# Minibinder substitutions against a Shewanella DUF6985 protein

A tyrosine on a helix of the Shewanella DUF6985 domain-containing protein marks this binding site, and the starting 90-residue minibinder gathers aromatic side chains around it.

Target: MNDPLLNKPSELIIEGELQCNDKLRIKMLEDVSLMTQETKHKILNAMLKMHKYFEDYCGDLEISLNTINEIAVNTQPLYIILDDTSTMETRAIRYHYTCNWETDHGVEVLILNGNQVIFVGNCGYTYGVLLSSIDSDLCLQNEDLNFLIA

Starting binder: GRRRSLILKLNFYFFELPDGKIKLNIFKYIANRDKKETLIFDTLEEAKKYADEYIDSVDGDVDKEKTEEVIGKSKNLNVLQKWTVDIYKR

Structures and outcomes alike are computational predictions, with no assay behind them. Each round makes substitutions in the template, the best binder so far.

## Round 1: Arg3 to Lys, Ile30 to Ser, Arg33 to Ala

In the binder, loop residue Arg3 grazes target Tyr57, Ile30 on strand 2 has no lasting contact, and Arg33 on strand 3 rests against target Tyr79. The computed result is tighter binding, and this variant becomes the template.

Lys3 makes no stable contact, Ser30 and Ala33 lightly meet the target around His96, and binder Tyr29, Asp34 and Lys36 gain packing. Smaller side chains may let their neighbours settle closer, though no single substitution can be credited.

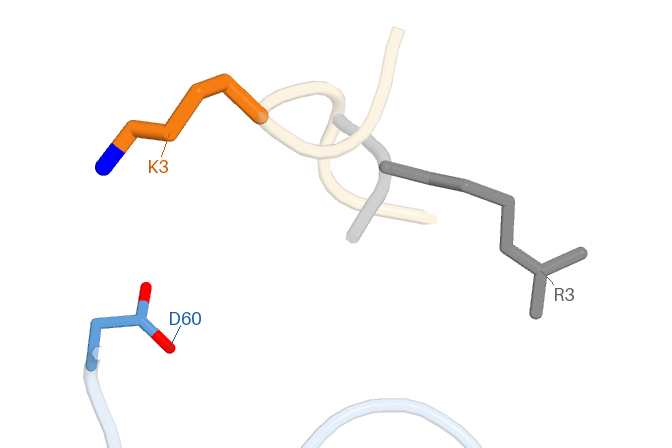
Arg3 (gray) to Lys (orange) with target Asp60 (blue), the old binder overlaid on the new pose. Only one of the repeated predictions is pictured each time, with dashes for its possible hydrogen bonds; some don't hold up in repeat predictions, and the text doesn't count them.

## Round 2: Tyr13 to Val, Asn32 to Phe

Tyr13 on strand 1 lies against target Tyr127 and Leu131 and hydrogen-bonds to the Gly128 backbone. Binder loop residue Asn32 skims target Leu78, Tyr79 and Thr98. The pair is predicted to hinder binding and is dropped.

Val13 reaches only Tyr127, while Phe32 meets target Thr98 and forms a backbone hydrogen bond with Tyr79. Losing tyrosine's reach and hydroxyl is a plausible cause, but Phe32 may contribute.

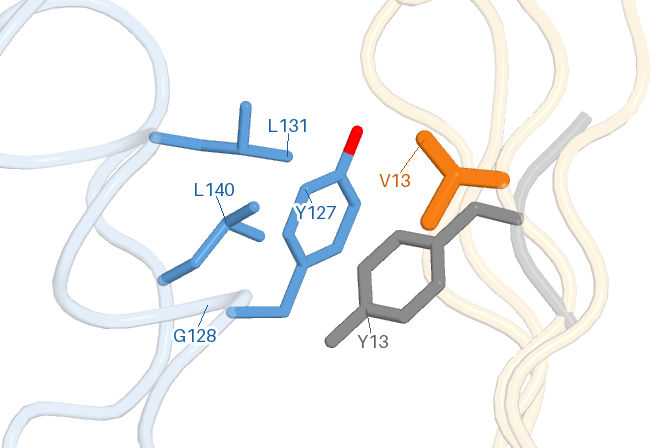
Tyr13 to Val, with target Tyr127, Gly128, Leu131 and Leu140.

## Round 3: Phe15 to Leu

Phe15 on strand 1 also leans on target Tyr127. With leucine there, the target is expected to be engaged about as well as by the template, which stays. Leu15 only brushes Tyr127, suggesting that this ring contact is dispensable.

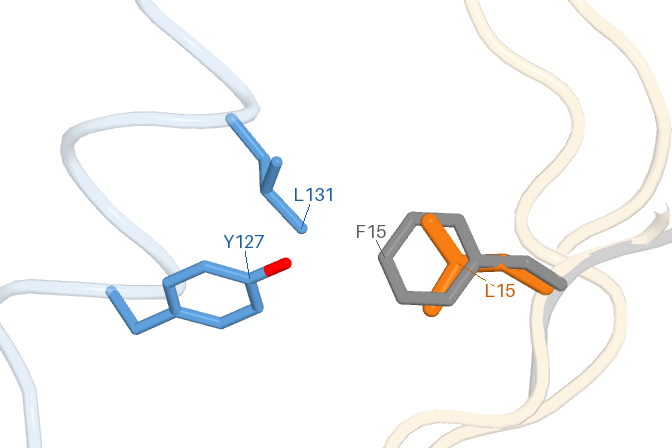
Phe15 to Leu, with target Tyr127 and Leu131.

## Round 4: Asn76 to His

Loop residue Asn76 hydrogen-bonds to the backbone of target Ile134 and holds Asp135 through packing and its own backbone. Modelled binding persists essentially unchanged, and Asn76 stays. Histidine loses the Ile134 bond but retains the Asp135 contacts, which probably depend little on the side chain.

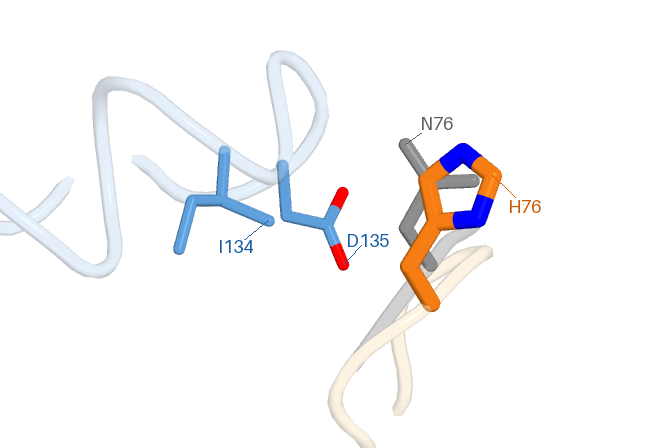
Asn76 to His, with target Ile134 and Asp135.

## Round 5: Tyr13 to Lys

This substitution replaces only the binder ring that meets target Tyr127, Gly128 and Leu131. Computed binding is far weaker, so the template keeps Tyr13.

The variant cannot be placed reliably on the target. A flexible, charged side chain probably suits this largely nonpolar patch poorly.

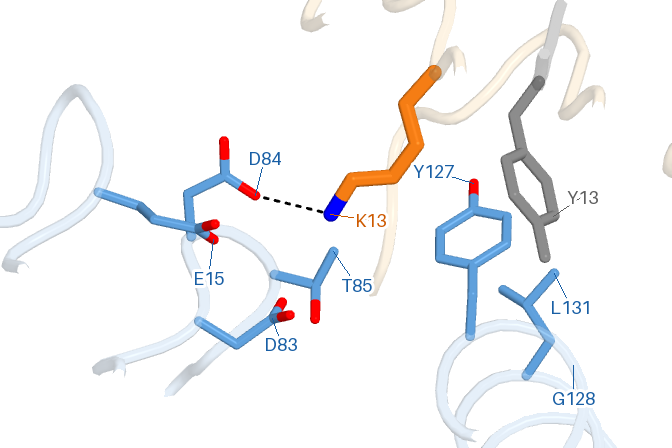
Tyr13 to Lys, with target residues including Glu15, Asp84, Tyr127 and Leu131.

## Round 6: Asn32 to Met, Lys36 to Tyr, Lys82 to Tyr

Lys36 on strand 3 forms salt bridges with target Glu15 and Asp84. Binder Asn32 lightly touches the target around Tyr79, as Lys82 on strand 5 does at Leu140 and Gln141. Together the substitutions are predicted to hinder binding severely, and none is kept.

No dependable pose emerges. Removing the positive charge facing the target's carboxylates is a likely cost, but it is not tested alone.

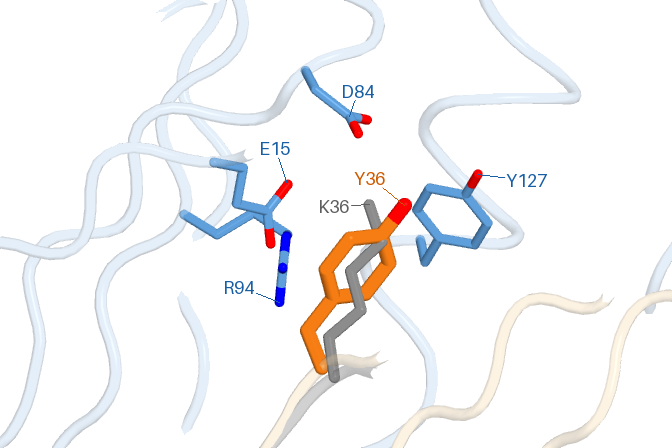
Lys36 to Tyr overlaid on the earlier pose, with target Glu15, Asp84, Arg94 and Tyr127.

## Round 7: Asn25 to Arg, Glu69 to Ser, Lys82 to Asp

Asn25 on strand 2 hydrogen-bonds to target Tyr127, while binder Glu69 on strand 4 and Lys82 graze the target loop around Leu140. With these substitutions, predicted engagement is worse than the template's, and they are set aside.

The pose is too uncertain to explain why. Bulky arginine might disturb the fit around Tyr127, but either other change could be responsible.

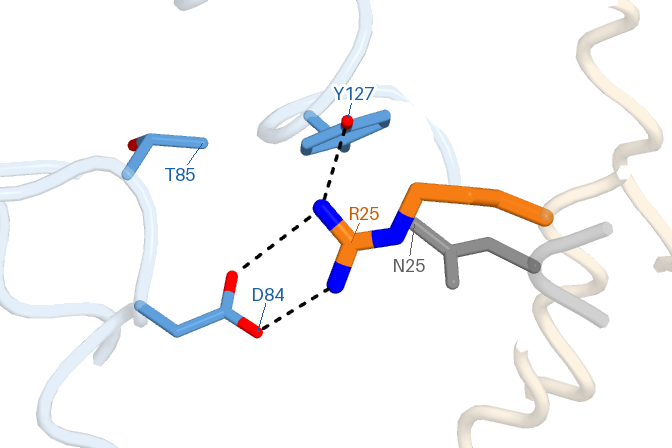
Asn25 to Arg, with target Asp84, Thr85 and Tyr127.

## Round 8: Leu6 to Lys

Loop residue Leu6 sits against target His105. When lysine replaces it, binding is expected to hold steady, and the template stands. Lys6 also meets His105, its hydrocarbon stem presumably standing in for leucine.

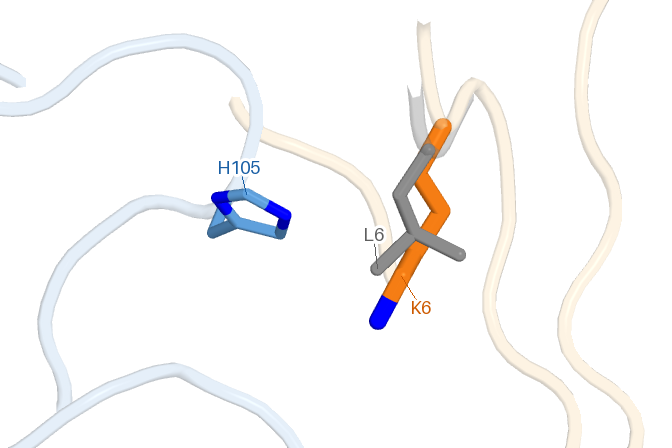
Leu6 to Lys, with target His105.

## Round 9: Lys3 to Arg, Ala33 to Leu

Binder Lys3 has no regular partner, and Ala33 just reaches target Leu78, Tyr79 and His96. The pair gives tighter computed binding and is carried forward.

Arg3 has no lasting contact here either, and Leu33 only skims Tyr79 and His96. Packing against target Leu138 passes from binder Leu77 to Ile71. These contacts do not explain the gain.

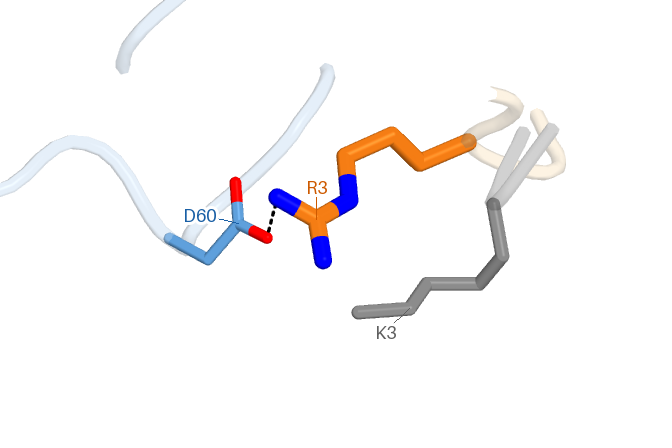
Lys3 to Arg, with target Asp60.

## Round 10: Lys36 to Arg

Binder Lys36 pairs with the negative charges of target Glu15 and Asp84. Arginine is predicted to help binding and joins the template.

Arg36 preserves the salt bridges and adds packing against Glu15. Its longer side chain and broad guanidinium group may span the acids better. Elsewhere, binder Arg3 gains contacts with target Cys58, His105 and Asn122, which could contribute.

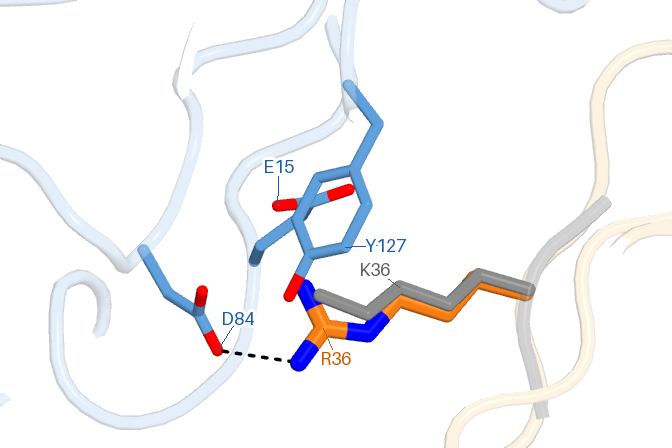
Lys36 to Arg, with target Glu15, Asp84 and Tyr127.

## Round 11: Asp34 to Tyr

Asp34 on strand 3 touches target Tyr79 and Ile81, hydrogen-bonds to His96 and forms a salt bridge with Arg94, but lies near the like-charged Glu108. With tyrosine in place, modelled engagement is better, giving a new template.

Tyr34 packs against target Ile13, Glu15, Tyr79, Ile81 and Arg94, and hydrogen-bonds to Glu15 and Arg94. Wider packing and relief of charge repulsion probably outweigh the lost salt bridge.

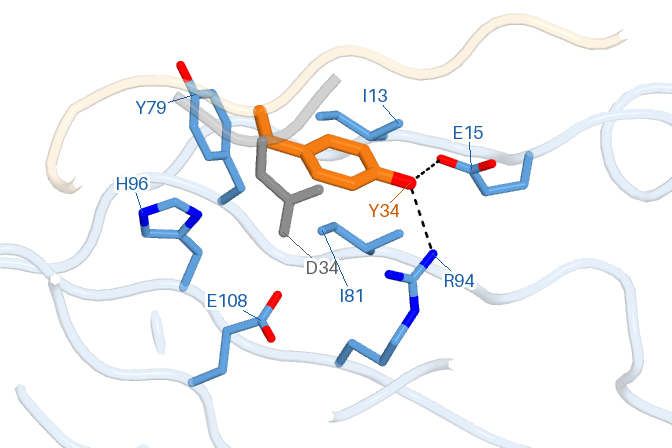
Asp34 to Tyr, with target Ile13, Glu15, Tyr79, Ile81, Arg94, His96 and Glu108.

## Round 12: Arg3 to Lys, Asn76 to Asp

Binder Arg3 now lies against target Phe54, Tyr57 and Cys58, with a hydrogen bond to His105 and a salt bridge to Glu102. Binder Asn76 holds target Asp135. Binding is expected to remain about the same, and neither substitution is adopted.

Lys3 retains only Cys58, and Asp76 keeps its backbone bond to Asp135 despite their like charges. New packing by binder Ile71 and Lys75 may compensate, or Arg3's contacts may be worth less than they appear.

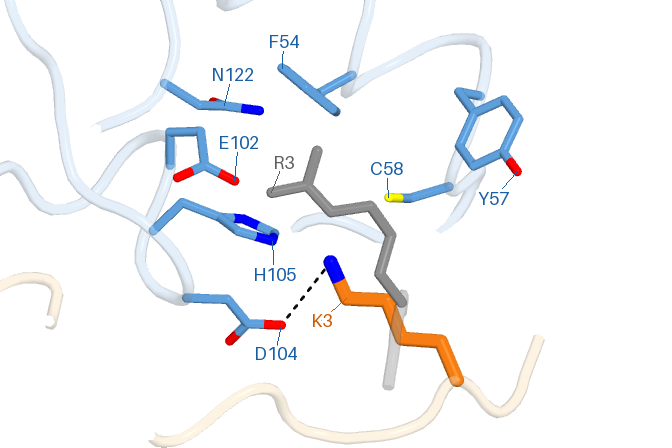
Arg3 to Lys, with target residues including Phe54, Tyr57, Cys58, Glu102 and His105.

## Round 13: Leu77 to Asn

Loop residue Leu77 nestles among target Leu131, Ile134, Asp135 and Leu138. Computed binding is essentially unaltered, so leucine stays. Asn77 keeps the backbone bond to Asp135 and the Leu138 contact. Gains elsewhere, including a backbone bond from binder Ala31 to target Asp104, may offset the lost packing.

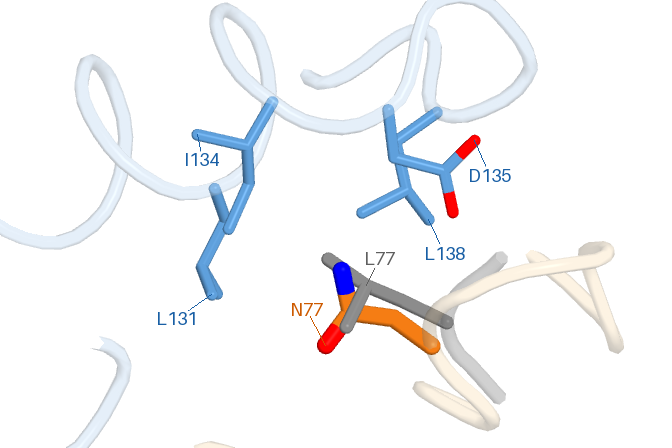
Leu77 to Asn, with target Leu131, Ile134, Asp135 and Leu138.

## Round 14: Lys75 to Arg

In the same binder loop, the backbone of Lys75 hydrogen-bonds to target Asp137. The substitution is predicted to be binding-neutral and is not kept. Arg75 merely brushes target Asp135, suggesting that the Asp137 bond adds little.

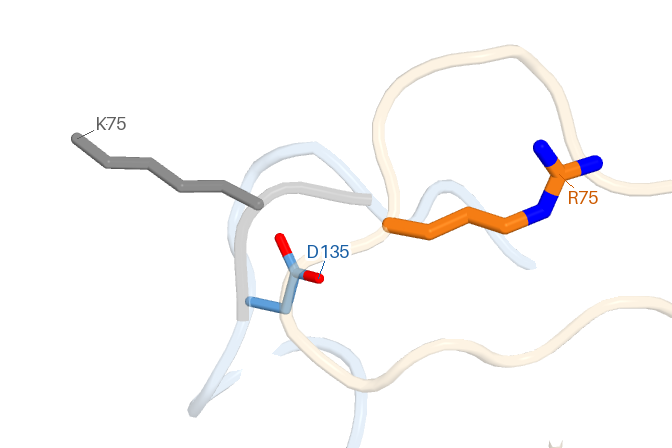
Lys75 to Arg with target Asp135, the old binder overlaid on the new pose.

## Round 15: Thr67 to Tyr

Thr67 on strand 4 makes no consistent contact with the target. With tyrosine there, predicted engagement roughly matches the template, which is retained. The larger ring finds no steady partner either, which likely explains the result.

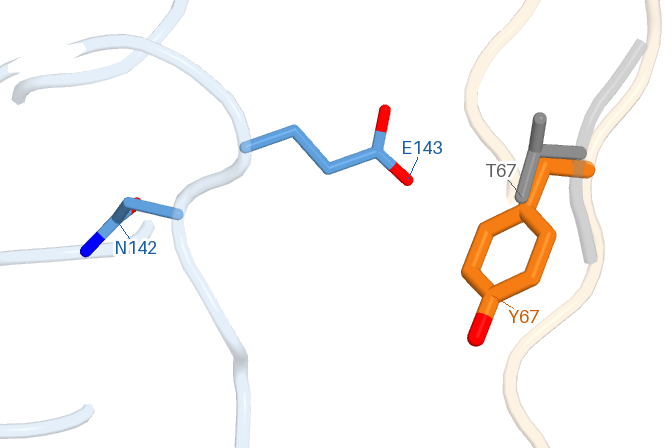
Thr67 to Tyr, with target Asn142 and Glu143.

## Round 16: Val79 to Ile

Loop residue Val79 rests on target Leu138. Modelled binding hardly moves, and valine stays. Ile79 additionally reaches target Leu131, but that extra packing apparently adds little.

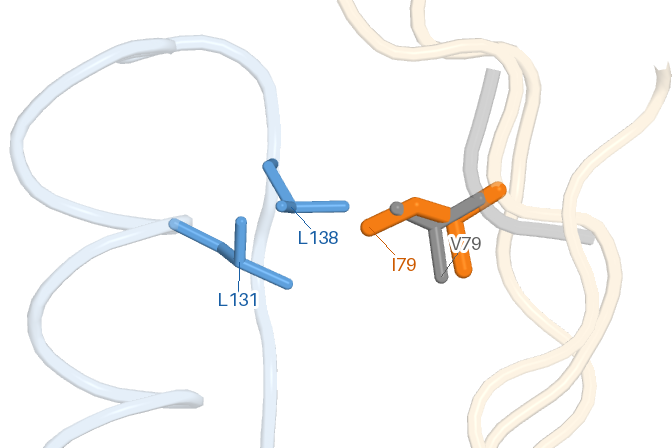
Val79 to Ile, with target Leu131 and Leu138.

## The best design and what the target wants

The round 11 template ranks highest, with a confidently modelled interface and far better predicted binding than the start. It carries Ile30 to Ser, Arg33 to Leu, Asp34 to Tyr and Lys36 to Arg.

Final binder: GRRRSLILKLNFYFFELPDGKIKLNIFKYSANLYKRETLIFDTLEEAKKYADEYIDSVDGDVDKEKTEEVIGKSKNLNVLQKWTVDIYKR

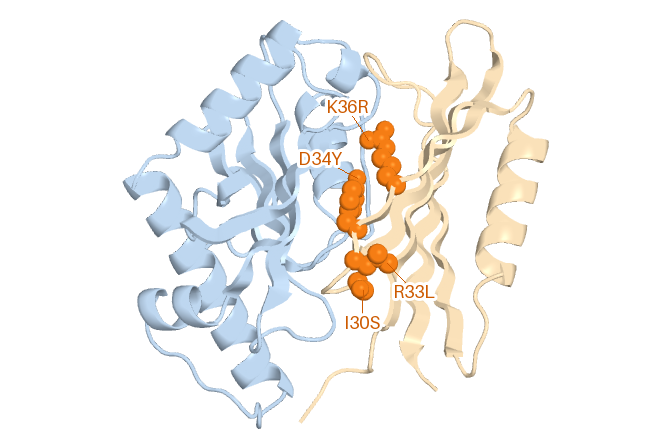
The final complex, with the target pale blue, the binder pale orange and side chains that differ from the start as orange spheres.

The predictions favor a binder anchored on two target patches. On the helical patch of Tyr127, Gly128 and Leu131, they favor a hydrogen-bonding aromatic ring at binder position 13, with Phe15, Asn25 and Phe27 alongside. On the mixed polar and nonpolar patch around target Glu15, Ile81, Asp84 and Arg94, they favor tyrosine over aspartate at binder position 34 and a positive charge at 36, preferably arginine. Ser30 and Leu33 are supported only as parts of combined changes.

Binder positions 6, 15, 67, 75, 76, 77 and 79 each tolerate the substitutions tried, without predicted gain, and position 3 shows no consistent preference between arginine and lysine. The clearest thing to avoid is lysine at position 13. On the weaker evidence of combined substitutions, the predictions also discourage shrinking Tyr13, removing the charge at 36 or putting arginine at 25.